# Side-chain preferences of a minibinder against ThiS

The target was the sulfur carrier protein ThiS from Thermodesulfobacteriota.

Target sequence: MVQIIVNGTPETVSVCSIAELVIQKGLRTEALVIEWNRQILKQEEWPFIQLQEQDQLELLQFVGGG

Starting minibinder sequence: DPVRAAKRQVREYLKSVRLSDGSPPEAALIASQSGNAVRVYALAFDGDLARLFRFDFVDGRLQSVEEEINSADGISPDKFSDQ

The predicted pose of the binder on its target:
Amino acid sequence: MVQIIVNGTPETVSVCSIAELVIQKGLRTEALVIEWNRQILKQEEWPFIQLQEQDQLELLQFVGGG
Amino acid sequence: DPVRAAKRQVREYLKSVRLSDGSPPEAALIASQSGNAVRVYALAFDGDLARLFRFDFVDGRLQSVEEEINSADGISPDKFSDQ
Repeated sequence: MVQIIVNGTPETVSVCSIAELVIQKGLRTEALVIEWNRQILKQEEWPFIQLQEQDQLELLQFVGGG
Repeated sequence: DPVRAAKRQVREYLKSVRLSDGSPPEAALIASQSGNAVRVYALAFDGDLARLFRFDFVDGRLQSVEEEINSADGISPDKFSDQ
């Protein structure tokens, strides 16, 4: 378990990748941009970044319409 | 309202930004406030590129602007709007 900050709110999560966190939260990826520790990530990077204690995530879900 | 004021300032800033075709960007904005700080993210598309800006305001004053440019692959420009 690690404690991270998600959109300014502390969360305790299982050790997992950013990709796994996105799936766990049920987020659609078509309009999702993630800032990890002040770095904006490409979606291809998500599976390769493991969450660490005190990581700061901004999950920027721009609303997707049909 | 500090969030609305920050968004207005961001939109004024973006008027000076030029896409590859010489036009100013149309950007979707997400903003949040924590105390006297407001953070605004602006997402704009420039052809196959997604340009994401982060604006940090403190007491209504712009402190920093950061930009990241990525492939737009996996981000649909037709399917987003402001929040």

All structures and binding effects described here were computed, and would have to be confirmed by experiment.

## The face of the binder's sheet

Mutation of leucine 43 to aspartate, in the binder's second strand, was predicted to be damaging. Neither the starting design nor this variant could be placed reliably on the target, so contacts offered no explanation. The starting design remained the current lead.

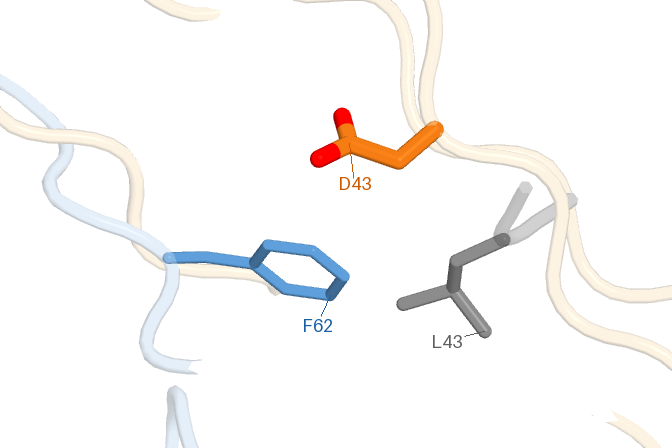
Leucine 43 to aspartate near target Phe62, with the old side chain in gray, the new one in orange and target residues in blue. These views use one predicted model apiece and draw its polar contacts as dashes; the discussion ignores those that don't recur across predictions.

Changing isoleucine 30 to glutamine, in the first strand, left predicted binding essentially unchanged. The variant did adopt a defined pose, with Gln30 against target Phe62, but this brought no clear advantage and the mutation was not kept.

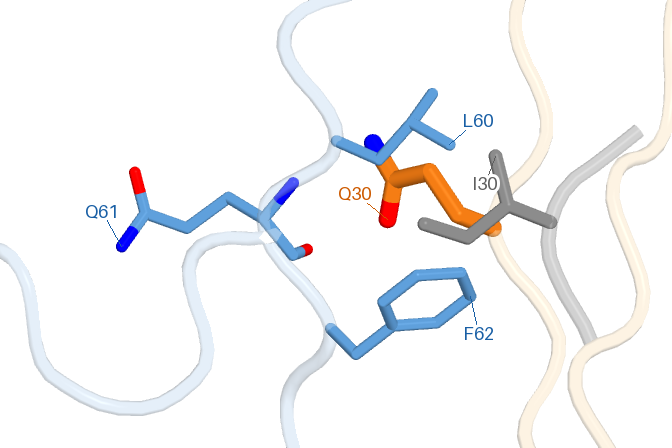
Isoleucine 30 to glutamine, with target Leu60, Gln61 and Phe62.

In the third strand, mutation of leucine 52 to serine lowered predicted affinity. The binding mode was uncertain both before and after, so the loss of hydrophobic surface was only a possible cause. Leu52 was retained.

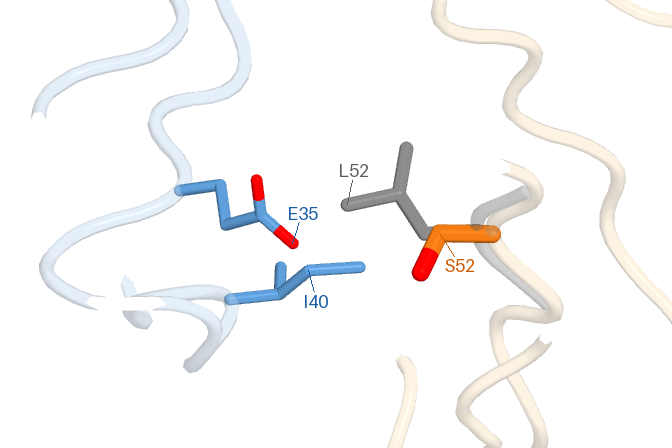
Leucine 52 to serine near target Glu35 and Ile40, with the old binder superimposed on the new pose.

A variant combining leucine 52 to lysine with serine 76 to histidine, in the binder's C-terminal loop, also reduced predicted binding. It gave no dependable complex and was set aside. Both variants that made position 52 polar had fared worse, although here the histidine may have shared the responsibility.

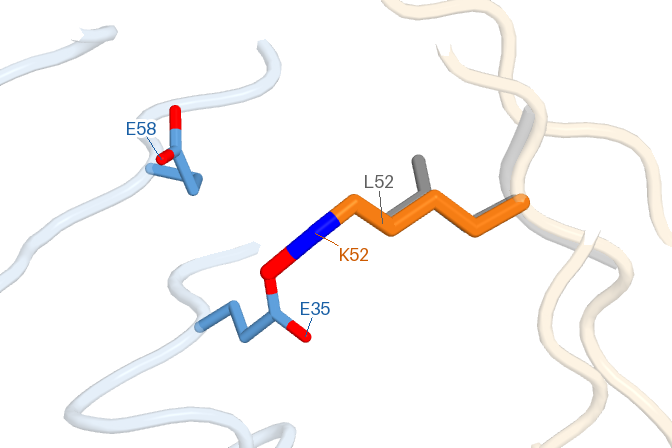
Leucine 52 to lysine near target Glu35 and Glu58, with the old binder superimposed on the new pose.

## The C-terminal loop and the adjoining strands

Two loop mutations, isoleucine 75 to leucine and phenylalanine 80 to valine, were together predicted to be advantageous. The binder now took up a well-defined position, with Leu75 against target Ala31 and Val33, and Val80 against target Ala31 and Phe62. The new aliphatic side chains plausibly fitted this nonpolar patch better, although their separate contributions could not be resolved from this comparison. The variant became the current lead.

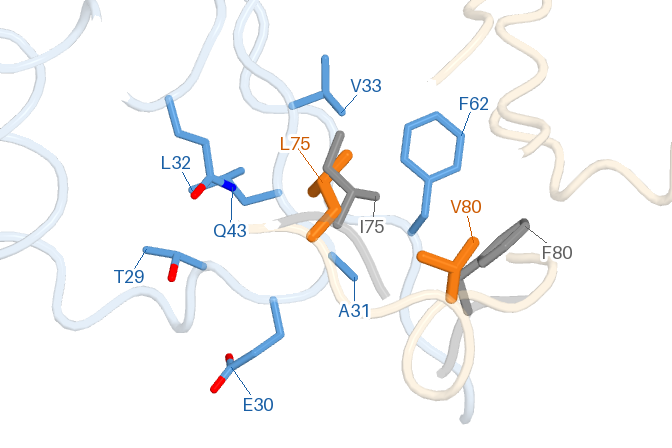
Isoleucine 75 to leucine and phenylalanine 80 to valine, with target residues including Ala31, Val33 and Phe62.

Predicted affinity held steady when tyrosine 41 to phenylalanine was paired with aspartate 82 to methionine. In the second strand, Tyr41 had hydrogen-bonded to target Glu35 while resting against that residue and target Leu60. Phe41 gave up the hydrogen bond, kept the packing and also reached target Phe62, suggesting that the hydroxyl was dispensable. Loop position 82 made no lasting contact in either form. Neither mutation was adopted.

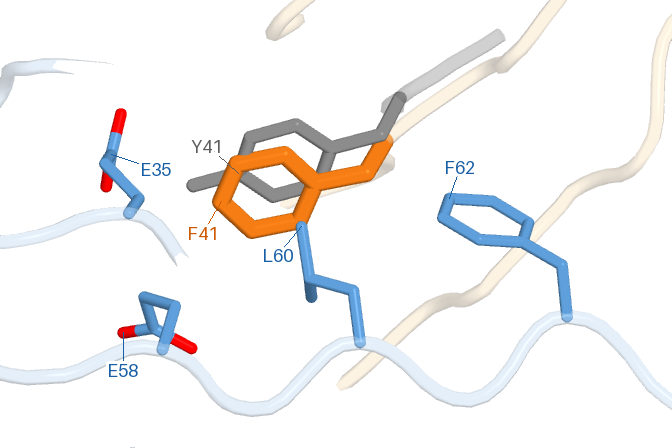
Tyrosine 41 to phenylalanine, with target Glu35, Glu58, Leu60 and Phe62.

At the binder's C terminus, glutamine 83 to arginine was predicted to be tolerated. Gln83 had formed a hydrogen bond to the backbone of target Gln61, whereas the arginine found no stable partner. That bond therefore appeared to contribute little, and the current lead was left as it was.

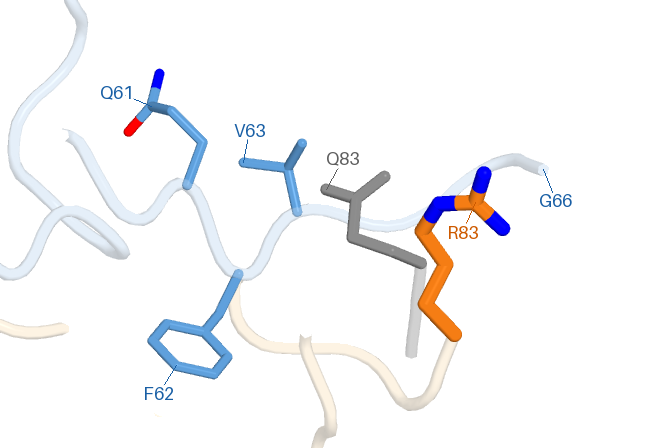
Glutamine 83 to arginine, with target Gln61, Phe62, Val63 and Gly66.

Combining serine 71 to phenylalanine with leucine 75 to alanine reduced predicted binding. Position 71, in the fourth strand, had no consistent target contact before or after, while Ala75 lost the leucine's packing against target Ala31 and Val33. The binder shifted, and its Ser76 and Lys79 parted from target Glu30. Leu75 may have anchored the surrounding loop, though an effect of Phe71 could not be excluded. Both mutations were discarded.

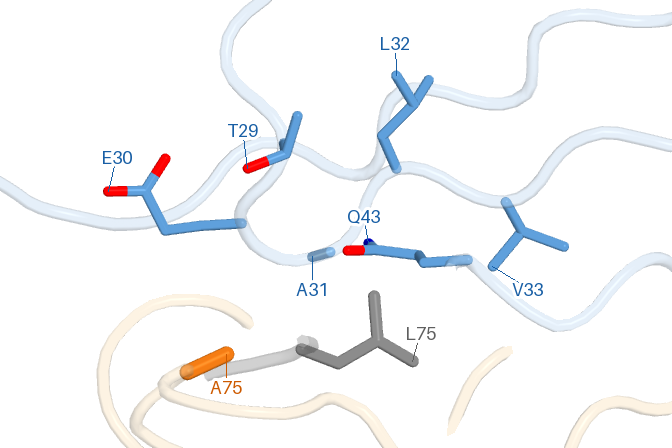
Leucine 75 to alanine, with target residues including Glu30, Ala31 and Val33.

With isoleucine 30 to phenylalanine and leucine 75 to arginine, predicted affinity fell sharply. In the current lead, Ile30 lay against target Leu60, Gln61 and Phe62, and Leu75 against target Ala31 and Val33. The variant had no reliable binding mode and was dropped. A bulky ring at the first site, a charge at the nonpolar second site, or both could have disrupted the fit.

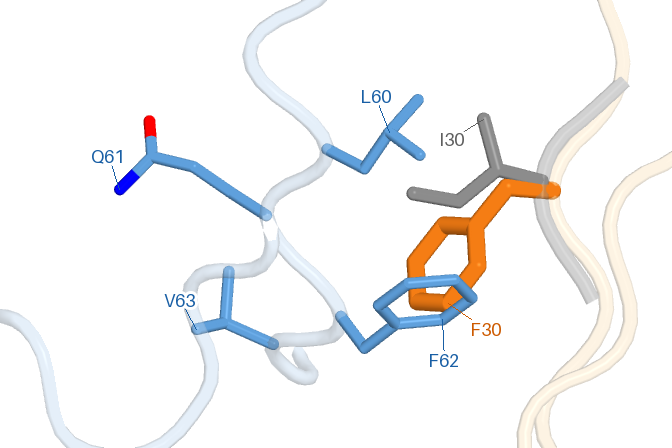
Isoleucine 30 to phenylalanine near target Leu60 through Val63, with the variant superimposed on the earlier design's pose.

Tyrosine 41 to arginine, together with glycine 74 to histidine, was predicted to be damaging. Arg41 formed salt bridges with target Glu35 and Glu58 and kept the tyrosine's contact with target Leu60. In the loop, where Gly74 had only grazed the target, His74 hydrogen-bonded to the backbone of target Leu32 and met target Gln43. Further salt bridges appeared elsewhere, but binder Asn70 lost target Lys42, and binder Ser76 lost its backbone hydrogen bond and packing with target Glu30. The added polar contacts apparently did not repay what was given up, and the variant was not pursued.

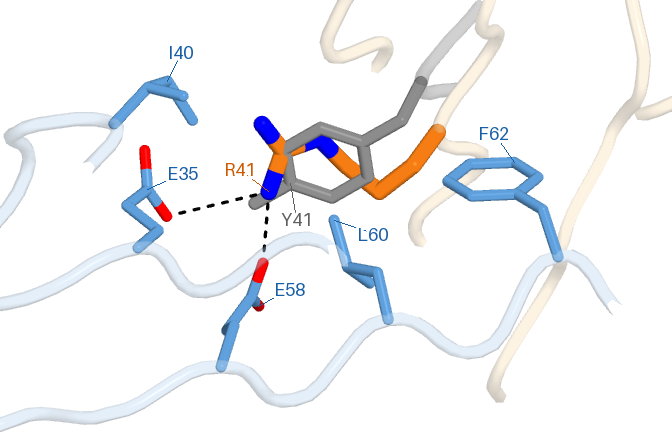
Tyrosine 41 to arginine, with target residues including Glu35, Glu58 and Leu60.

## The polar margins of the interface

Mutation of serine 76 to aspartate improved predicted binding. Both loop residues lay against target Glu30 and made the same backbone-to-backbone hydrogen bond with it. The contacts thus did not explain the gain, particularly as the mutation placed one acidic residue beside another. Asp76 was carried forward.

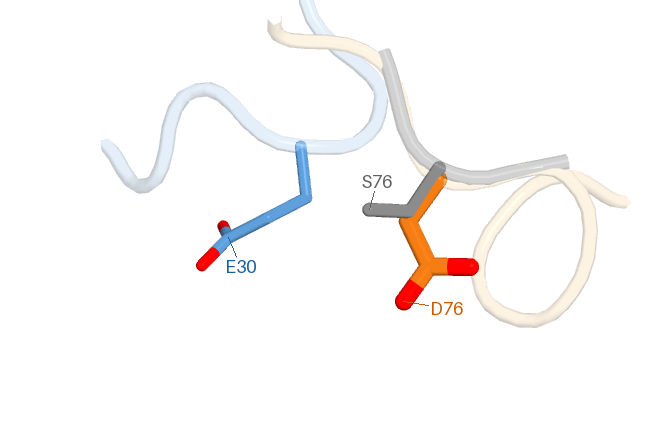
Serine 76 to aspartate, with target Glu30.

Predicted affinity rose on mutating serine 32 to arginine in the first strand. The serine had made no persistent contact, whereas Arg32 formed a salt bridge with target Glu58 and hydrogen bonds to target Asn7 and the backbone of target Leu59. Its length and positive charge probably allowed it to engage an acidic site beyond the reach of serine. This variant became the current lead.

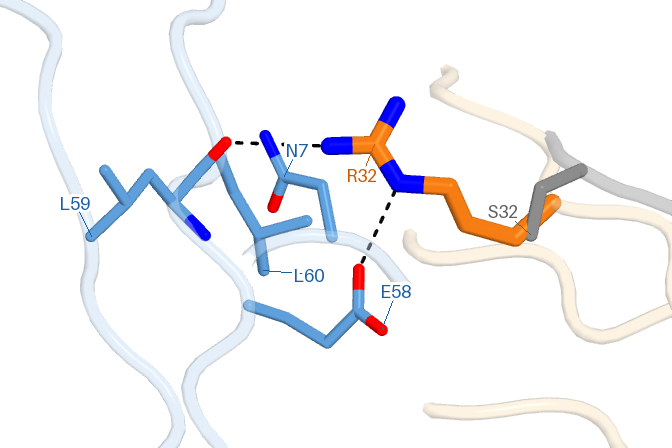
Serine 32 to arginine, with target Asn7, Glu58, Leu59 and Leu60.

In the fourth strand, asparagine 70 to phenylalanine made no appreciable difference to predicted binding. The ring preserved the asparagine's contact with target Lys42 and extended to target Val33 and Ile40. Additional hydrophobic contact at this site was evidently not enough to help, and Asn70 was kept.

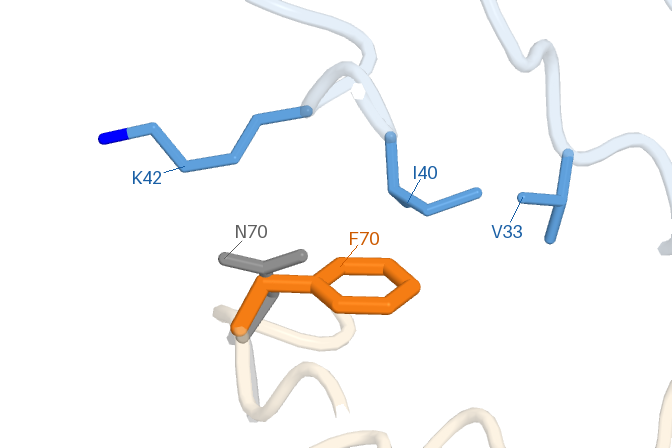
Asparagine 70 to phenylalanine, with target Val33, Ile40 and Lys42.

The combination of arginine 54 to alanine and glutamate 68 to threonine was predicted to be advantageous. In the third strand, Ala54 gave up the arginine's salt bridge with target Glu35 and its hydrogen bond to the backbone of target Arg38. In the fourth, Thr68 touched target Ile40 as the glutamate had. Binder Asp56 gained a salt bridge with target Arg38, while binder Arg32 lost its bond to target Asn7. Removing Arg54 may have freed the target arginine for this new pairing, or threonine may have better suited the nonpolar isoleucine. Both mutations entered the current lead without being tested separately.

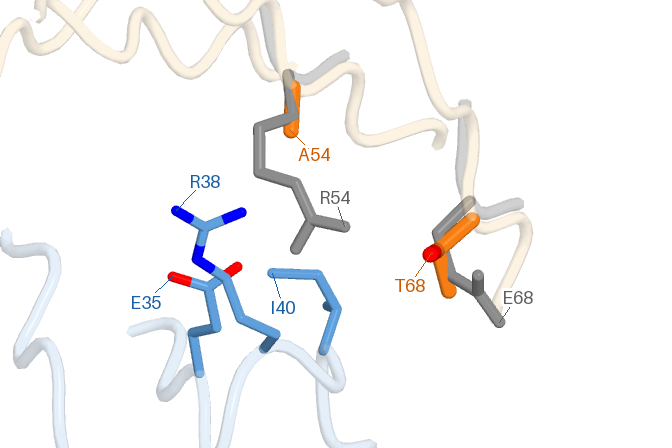
Arginine 54 to alanine and glutamate 68 to threonine, with target Glu35, Arg38 and Ile40.

## Around target Val33 and Phe62

Reverting leucine 75 to isoleucine lowered predicted affinity. Whereas Leu75 sat against target Ala31 and Val33, the isoleucine only brushed that region, and a new hydrogen bond from binder Lys7 to the backbone of target Gly66 did not compensate. Since the two side chains are isomers, the position of the branch probably determined the fit. This single mutation supported a contribution from Leu75 in its own right, and the leucine stayed.

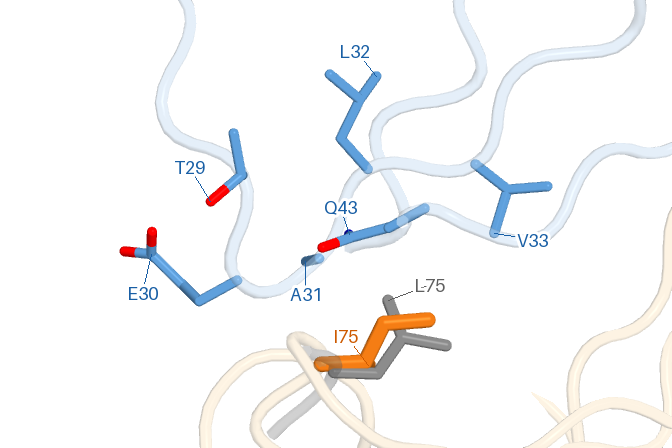
Leucine 75 to isoleucine, with target Thr29 through Val33 and Gln43.

Mutation of leucine 43 to tyrosine was predicted to be severely damaging. Tyr43 kept the leucine's contact with target Phe62 and added target Val33, but the binder moved. Its Ile30 separated from target Gln61, and its Arg32 lost both packing against target Glu58 and the hydrogen bond to the backbone of target Leu59. The larger side chain seemed to lever the first strand out of position. Leu43 was retained.

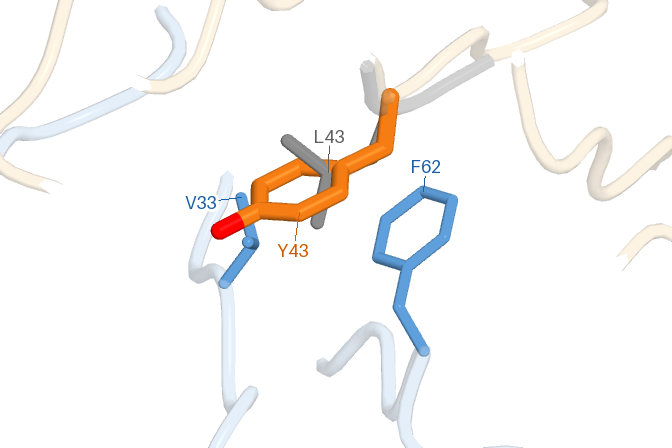
Leucine 43 to tyrosine, with target Val33 and Phe62.

Predicted binding was about the same after aspartate 76 to glutamate and serine 81 to alanine. These loop positions kept their backbone hydrogen bonds with target Glu30 and Phe62, respectively, and Ala81 added a contact with target Val63. Such tolerance was consistent with interactions made largely through the main chain. The current lead was not replaced.

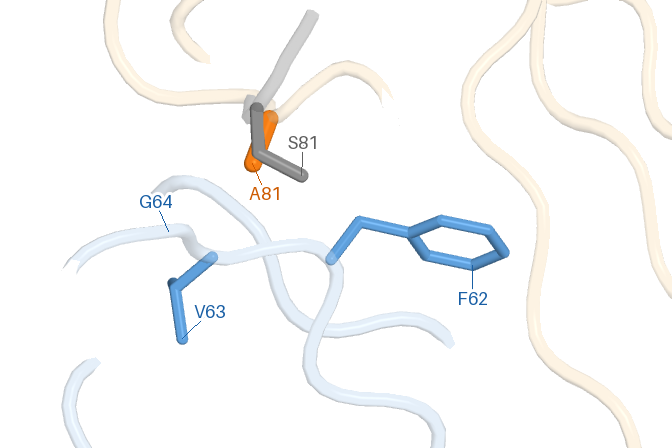
Serine 81 to alanine, with target Phe62, Val63 and Gly64.

## The target loop bearing Arg38 and Lys42

Changing asparagine 70 to arginine reduced predicted binding. Arg70 remained against target Lys42 and gained a hydrogen bond to the backbone of target Ile40. Because uncharged phenylalanine had been tolerated here, a positive charge beside the lysine was a more likely cause than size alone. The mutation was rejected.

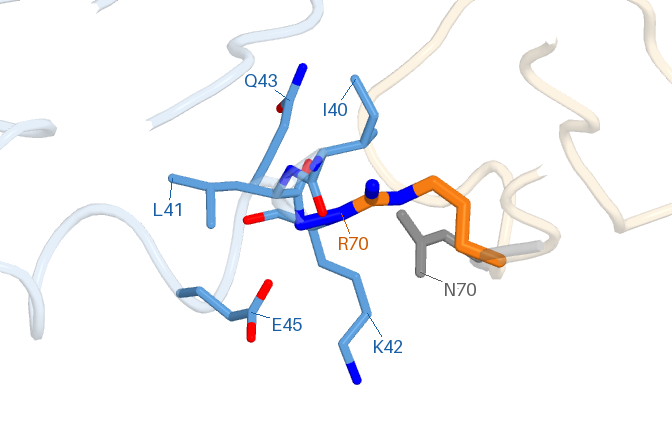
Asparagine 70 to arginine, with target residues including Ile40 and Lys42.

Predicted affinity fell with arginine 39 to lysine, in the second strand. Lys39 kept the salt bridge with target Glu35 and stayed close to the like charge of target Arg38, but no longer packed against that residue. The salt bridge from binder Asp56 to target Arg38 also disappeared, as did the packing of binder Arg32 against target Glu58. The flat guanidinium group of Arg39 may have helped to orient the target arginine in a way that lysine could not. Arg39 was kept.

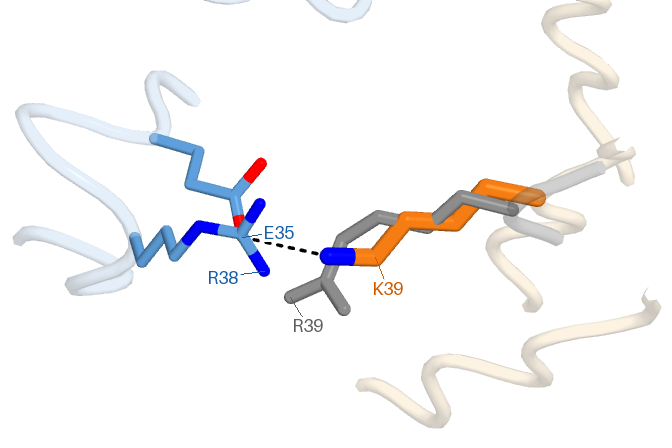
Arginine 39 to lysine, with target Glu35 and Arg38.

## The interface as a whole

The best design overall differed from the start by carrying Arg32, Ala54, Thr68, Leu75, Asp76 and Val80. Its predicted binding was greatly improved, and its interface was modelled with confidence.

Final sequence: DPVRAAKRQVREYLKSVRLSDGSPPEAALIARQSGNAVRVYALAFDGDLARLFAFDFVDGRLQSVEETINSADGLDPDKVSDQ

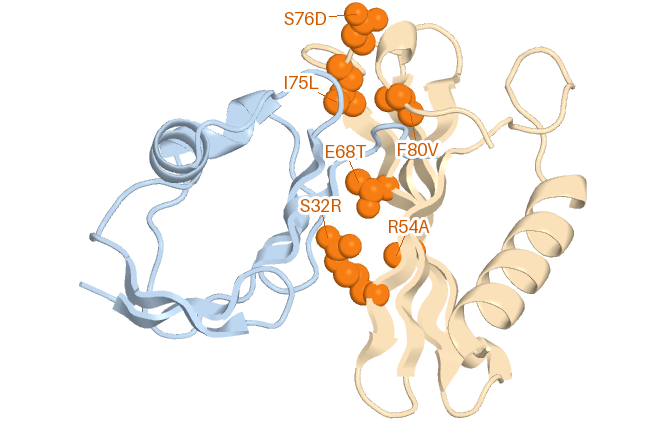
The final complex, with the target in pale blue, the binder in pale orange and the side chains that differ from the start as orange spheres.

The predictions favored a closely fitted hydrophobic surface over target Ala31, Val33, Ile40, Leu60 and Phe62. The binder's sheet supplied Ala28, Ile30, Tyr41, Leu43 and Leu52, with Thr68 alongside, and its loop supplied Leu75 and Val80. Leucine outperformed every alternative tried at positions 43, 52 and 75, while position 41 accepted either tyrosine or phenylalanine.

Around this core, the preferred binder had arginine at position 32 to reach target Glu58, arginine rather than lysine at 39 beside target Glu35, and Asp56 paired with target Arg38, a pairing that accompanied Ala54 and Thr68. Binder positions 76 and 81 held target Glu30 and Phe62 through the backbone, with an acidic residue favored at 76 and a small one sufficient at 81.

The predictions argued against aspartate or tyrosine at binder position 43, polar residues at 52, arginine at 70, and shortened, beta-branched or charged residues at 75, although some of these were tested only in combination. Extra contacts alone did not ensure higher predicted affinity, especially when they came at the expense of the first strand's fit or the loop's hold on target Glu30.